Interviewer: What chemical problem does this site pose?

Designer: The target, a lipoyl-binding domain-containing protein from Bdellovibrionota, presents a surface crowded with carboxylates around a few hydrophobic side chains. Water solvates those charges well, so a binder must compensate for whatever water it displaces. All structures and outcomes here are computed, not measured.

Interviewer: The target sequence is: MAAEGAPKSGEYQDGKLWFQRRSSVVTIGLTDMAIEEIGSVQKIDFPDEGEDFGKGEVVLTIDGSNGSIEVTTPAAGLVQSINEKLTEEPDTVTEDPLEEGWLIKLEIEDPSDLKEYA

The starting antibody Fv, numbered sequentially along each chain, is: VH: EVQLVESGGGLVQPGRSLRLSCTASGFTFDLYAMSWVRQAPGKGLEWVAEIENKAYSYHTEYAESVKGRFTISRDDSKSIVYLQMNSLRTEDTALYYCTRTVSGRRRGGPPARPRMPVWGKGTTVTVSS VL: DIQMTQSPSSVSASVGDRVTITCRASQSISSRLNWYQQKPGKAPKLLIYAASILASGVPSRFSGSGSGTDFTLTISSLQPEDFASYFCQQFSSYPLTFGGGTKVEME

What does heavy-chain Thr28 to Leu do in CDR-H1?

Designer: The predicted effect is negative. Thr28 hydrogen-bonds to target Gln80 and Glu107, both on strands, and the mutant cannot be placed reliably. Leucine has no hydroxyl, so it probably leaves those polar partners unsatisfied.

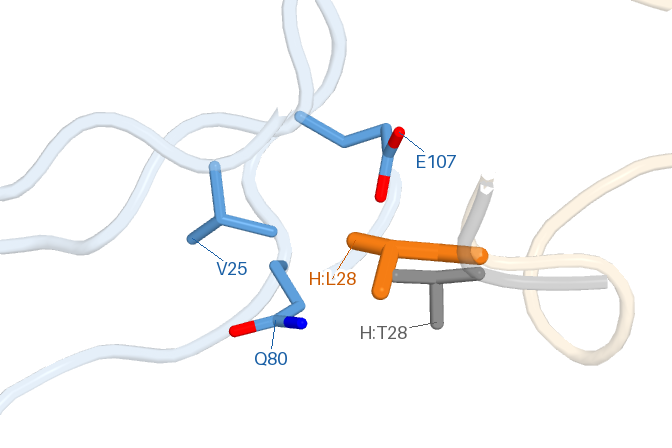
Heavy-chain Thr28 to Leu, overlaid on the earlier pose, with the old side chain gray, the new orange, and target Val25, Gln80 and Glu107 blue. The close-ups each come from a single predicted structure, whose polar contacts are dashed; the text goes by what most predictions agree on, which may be fewer bonds.

Interviewer: And heavy-chain Val102 to Leu, in CDR-H3?

Designer: The calculation strongly disfavors it. Valine rests against target Asp52 and Leu78, whereas leucine yields no dependable binding arrangement. Both are hydrophobic, which suggests a problem of size or shape.

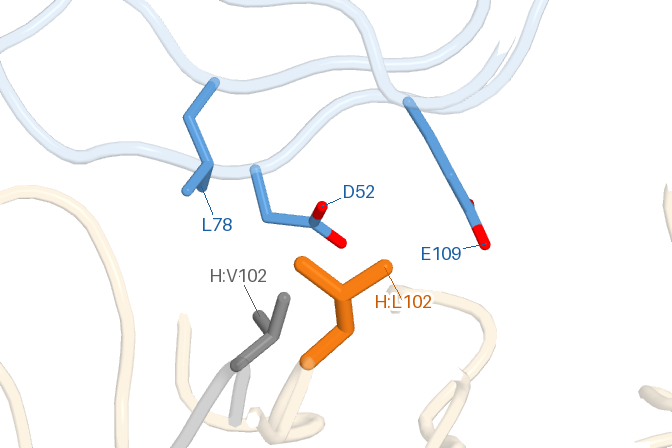
Heavy-chain Val102 to Leu, with target Asp52, Leu78 and Glu109.

Interviewer: What about heavy-chain Pro117 to Asn, late in that loop?

Designer: Its predicted effect is positive, and this mutant becomes the running best. Proline only leans on target Glu109, while asparagine donates a hydrogen bond to it. Heavy-chain Arg106 and Arg107 also gain salt bridges to target Glu57 and Asp48, respectively, as some other contacts lapse, so loop rearrangement may contribute.

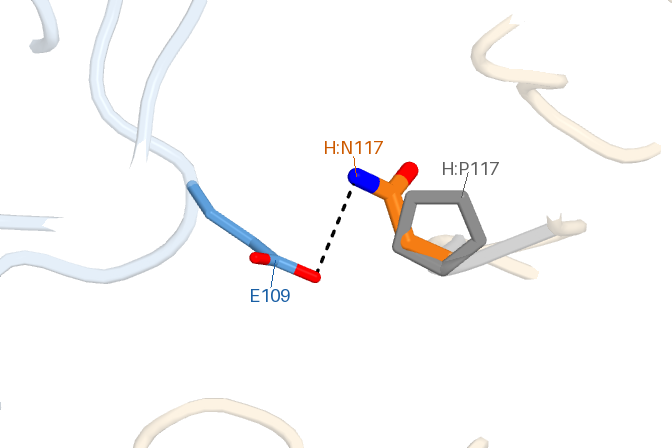
Heavy-chain Pro117 to Asn, with target Glu109.

Interviewer: On that background, how does heavy-chain Val102 to Met fare?

Designer: It is heavily disfavored. Valine sits against target Asp52, and with methionine the modelled complex becomes uncertain. Flexibility apparently cannot make up for the extra length.

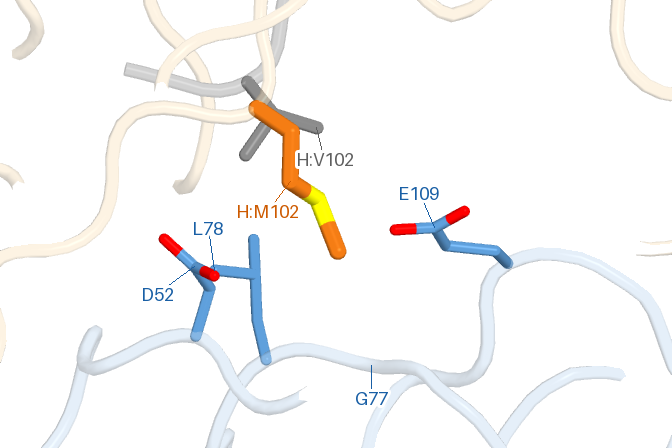
Heavy-chain Val102 to Met, with target Asp52, Gly77, Leu78 and Glu109.

Interviewer: Suppose the swap is heavy-chain Pro110 to Arg, in CDR-H3?

Designer: The predicted effect is about neutral, so proline stays. It has no consistent contact, whereas arginine forms salt bridges with target Glu51 and Glu57 and hydrogen-bonds to the Asp52 backbone. But heavy-chain Arg106 and Arg107 lose their new bridges, so gains and losses may cancel.

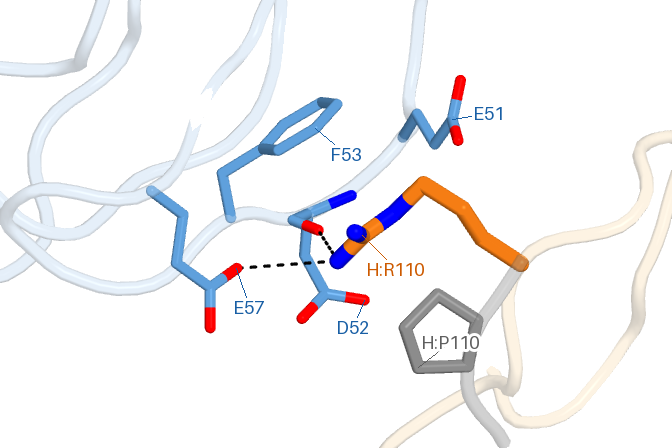
Heavy-chain Pro110 to Arg, with target Glu51, Asp52, Phe53 and Glu57.

Interviewer: And heavy-chain Gly104 to Lys, in the same loop?

Designer: That swap is disfavored by the calculation. Glycine grazes target Asp52, and lysine finds no lasting partner despite the nearby acids. The loop may need glycine's small size or backbone freedom.

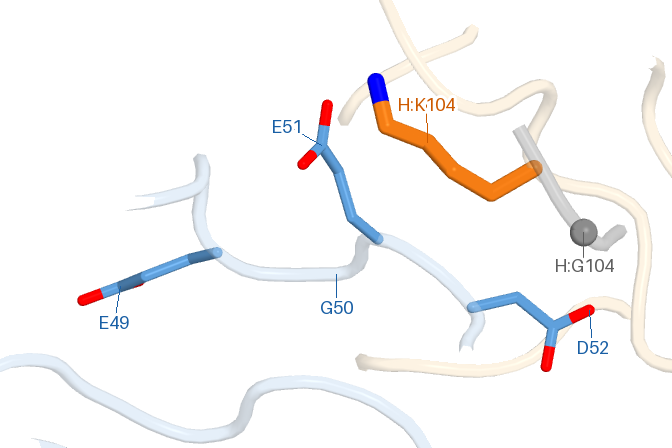
Heavy-chain Gly104 to Lys, with target Glu49 through Asp52.

Interviewer: What comes of heavy-chain Phe27 to Asn, in CDR-H1?

Designer: A large negative effect is predicted. Phenylalanine only brushes target Ser24 and Glu107, yet without it no convincing complex emerges. Those contacts hardly explain this; the ring may support the loop that presents heavy-chain Thr28.

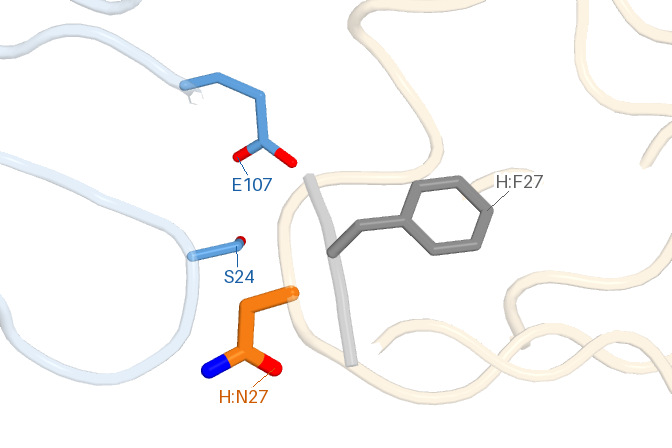
Heavy-chain Phe27 to Asn, overlaid on the earlier pose, with target Ser24 and Glu107.

Interviewer: How about heavy-chain Arg113 to Asn, in CDR-H3?

Designer: The prediction is essentially unchanged, and arginine is kept. Its salt bridge to target Glu57 disappears, and asparagine supplies no replacement. Perhaps that ion pair barely repays the cost of shedding water.

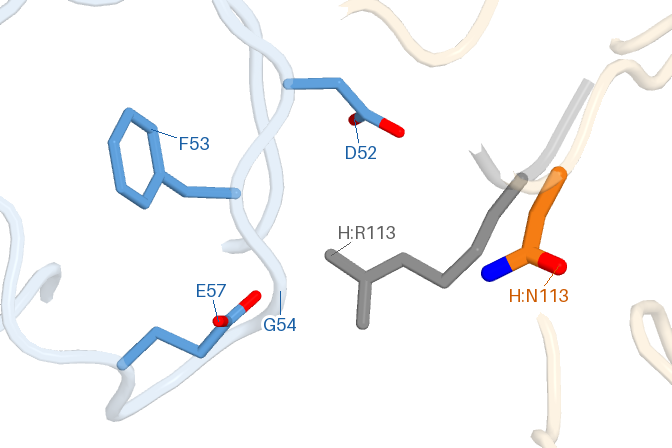
Heavy-chain Arg113 to Asn, with target Asp52, Phe53, Gly54 and Glu57.

Interviewer: What does light-chain Phe91 to Tyr do in CDR-L3?

Designer: It is neither favored nor disfavored, so phenylalanine remains. Neither ring engages the target consistently, which seems to leave the added hydroxyl nothing to contribute.

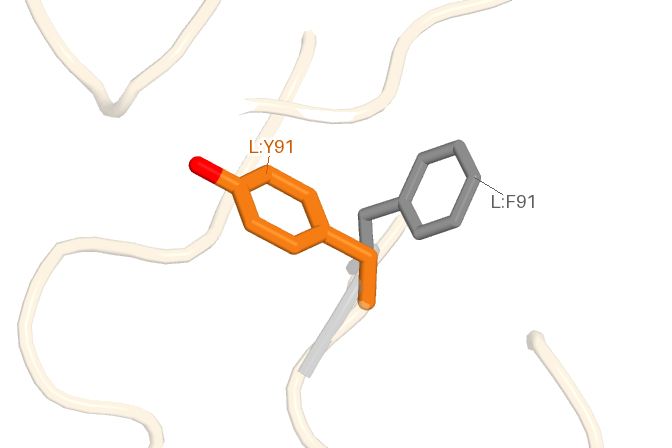
Light-chain Phe91 to Tyr, with no target residue near enough to draw.

Interviewer: And light-chain Ala55 to Arg, in CDR-L2?

Designer: The calculation favors it, and it joins heavy-chain Asn117 in the running best. Alanine makes no regular contact, while arginine lies against target Glu109 and pairs with its charge. Reaching this acidic loop apparently outweighs losses elsewhere, including the contacts of heavy-chain Arg106 with target Phe53 and Glu57.

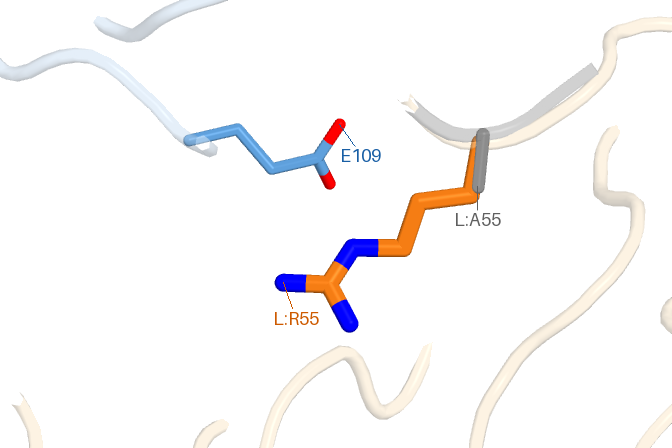
Light-chain Ala55 to Arg, with target Glu109.

Interviewer: What happens with heavy-chain Val102 to Phe?

Designer: The predicted effect is strongly negative. The ring trades valine's contact with target Asp52 for Gly77, Leu78 and Glu109. Meanwhile, heavy-chain Leu31 loses its packing against target Leu78, as does light-chain Arg55 against target Glu109. Despite some new hydrogen bonds elsewhere, the ring seems to crowd out useful neighbors.

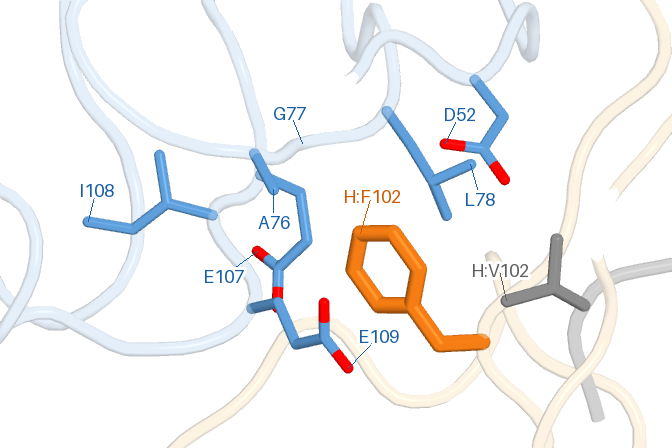
Heavy-chain Val102 to Phe, with target residues including Asp52, Gly77, Leu78 and Glu109.

Interviewer: And heavy-chain Pro110 to Asn?

Designer: This mutant is strongly favored by the calculation and becomes the running best. Proline by now touches target Phe53, while asparagine holds no steady contact. However, heavy-chain Arg105 gains a salt bridge to target Glu51 and hydrogen bonds to the backbone of Glu49 and Asp52. Some contacts go, including the bond from heavy-chain Asn117 to target Glu109. The benefit is plausibly a reshaped loop, though removing proline may not suffice, since arginine here is neutral on the earlier background.

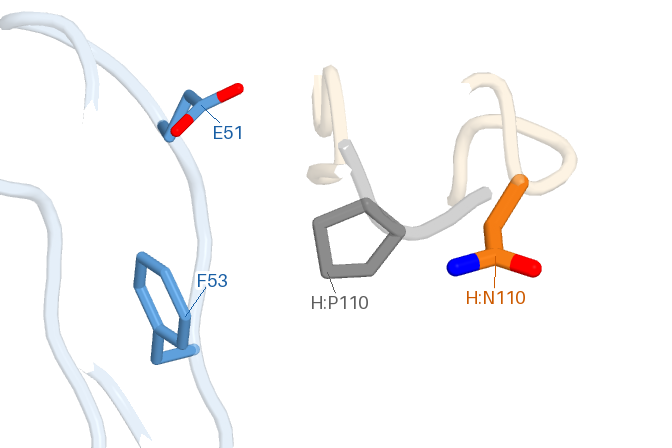
Heavy-chain Pro110 to Asn, with target Glu51 and Phe53.

Interviewer: How does heavy-chain Arg107 to Asn fare, also in CDR-H3?

Designer: Its predicted effect is negative. In the running best, arginine bridges to target Asp45 and Glu51, hydrogen-bonds to the backbone of Asp45, Phe46 and Val59, and lies against Pro47 and Phe53. Asparagine reaches only target Asp52, and heavy-chain Arg105 loses its new bonds. A short, neutral amide probably cannot sustain this network.

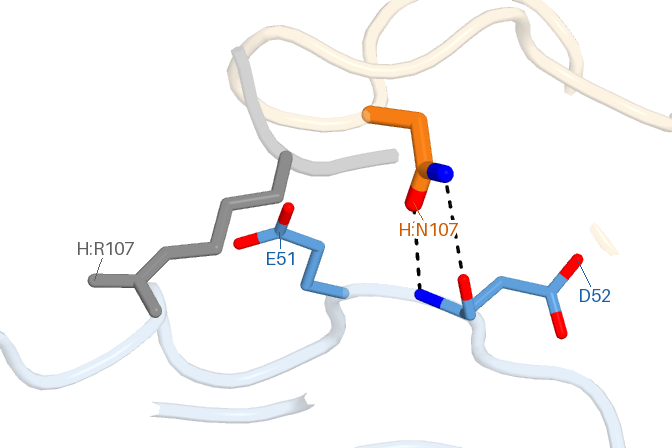
Heavy-chain Arg107 to Asn, with the earlier binder overlaid on the new pose beside target Glu51 and Asp52.

Interviewer: What about heavy-chain Arg115 to Lys, further along?

Designer: The calculation disfavors it sharply. Arginine pairs with both target Asp52 and Glu109, and the lysine mutant has no trustworthy placement. Charge is conserved, so spanning the two acids likely takes the broad guanidinium group.

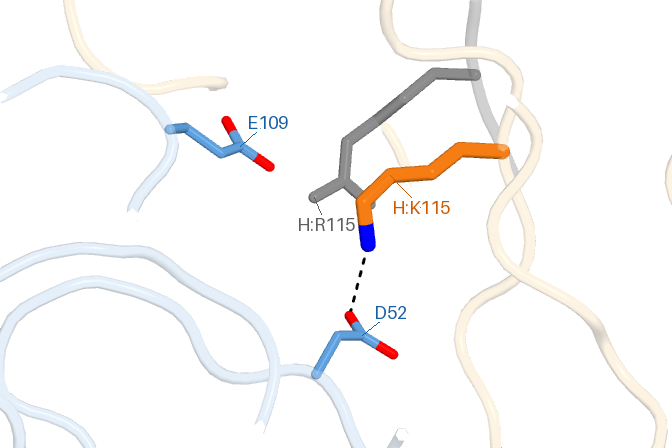
Heavy-chain Arg115 to Lys, with target Asp52 and Glu109.

Interviewer: And heavy-chain Arg105 to Lys?

Designer: The predicted effect is roughly neutral, and arginine stays. Lysine keeps the backbone-to-backbone hydrogen bond with target Asp52 and forms its salt bridge with Asp48 instead of Glu51. With several acids nearby, either cation seems to serve.

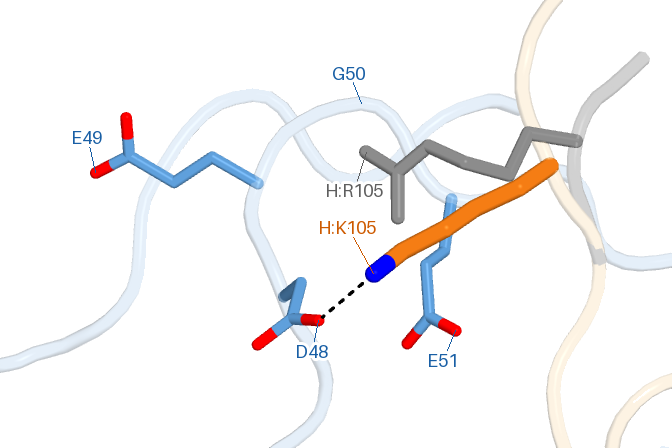
Heavy-chain Arg105 to Lys, with target Asp48 through Glu51.

Interviewer: With heavy-chain Asn110 present, what does heavy-chain Val102 to Phe do?

Designer: It is disfavored by the calculation. Valine now contacts target Leu78, and the ring adds Gly77 and Glu109. New hydrogen bonds appear elsewhere, but heavy-chain Thr28 loses its bond to target Gln80, heavy-chain Tyr32 leaves target Leu78, and heavy-chain Arg105 loses its salt bridge. Again, bulk appears to disturb the surrounding fit.

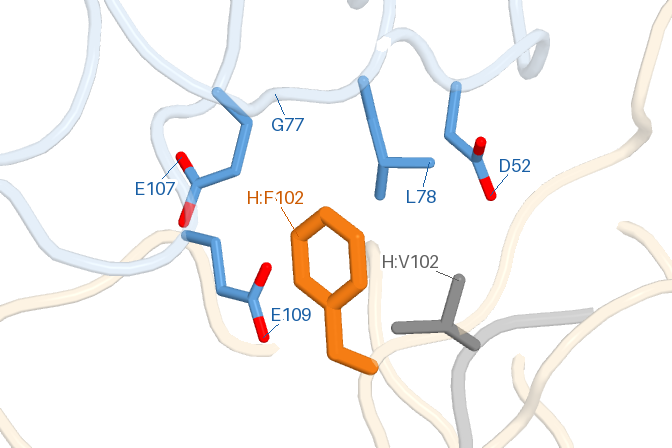
Heavy-chain Val102 to Phe, with target Asp52, Gly77, Leu78, Glu107 and Glu109.

Interviewer: Which design ranks highest overall?

Designer: The one combining heavy-chain Pro117 to Asn, heavy-chain Pro110 to Asn and light-chain Ala55 to Arg. The calculation strongly favors it over the start and models its interface confidently.

Its sequence is: VH: EVQLVESGGGLVQPGRSLRLSCTASGFTFDLYAMSWVRQAPGKGLEWVAEIENKAYSYHTEYAESVKGRFTISRDDSKSIVYLQMNSLRTEDTALYYCTRTVSGRRRGGNPARPRMNVWGKGTTVTVSS VL: DIQMTQSPSSVSASVGDRVTITCRASQSISSRLNWYQQKPGKAPKLLIYAASILRSGVPSRFSGSGSGTDFTLTISSLQPEDFASYFCQQFSSYPLTFGGGTKVEME

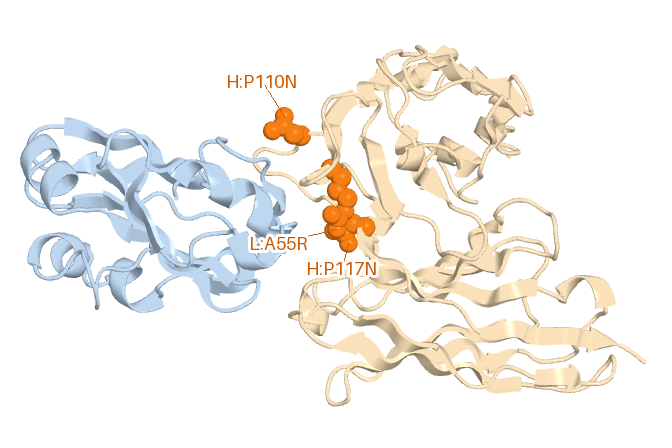
The whole final complex, with the target pale blue, the binder pale orange and side chains that differ from the start as orange spheres.

Interviewer: So what does this target want from a binder?

Designer: The predictions favor precisely placed positive charge: heavy-chain Arg107 for target Asp45, Glu51 and the nearby backbone, heavy-chain Arg115 between target Asp52 and Glu109, and light-chain Arg55, which ends up against target Glu109 and paired with Asp110. On the heavy chain, they accept Arg or Lys at 105 and prefer Asn to Pro at 110 and 117. They also favor hydrogen-bonding Thr28 and compact Val102, which joins Leu31 and Tyr32 around target Leu78.

They disfavor enlarging heavy-chain Val102, making Thr28 hydrophobic, or trading Phe27 for Asn or Gly104 for Lys. Extra charge brings no predicted gain when it finds no partner or comes at the expense of existing salt bridges.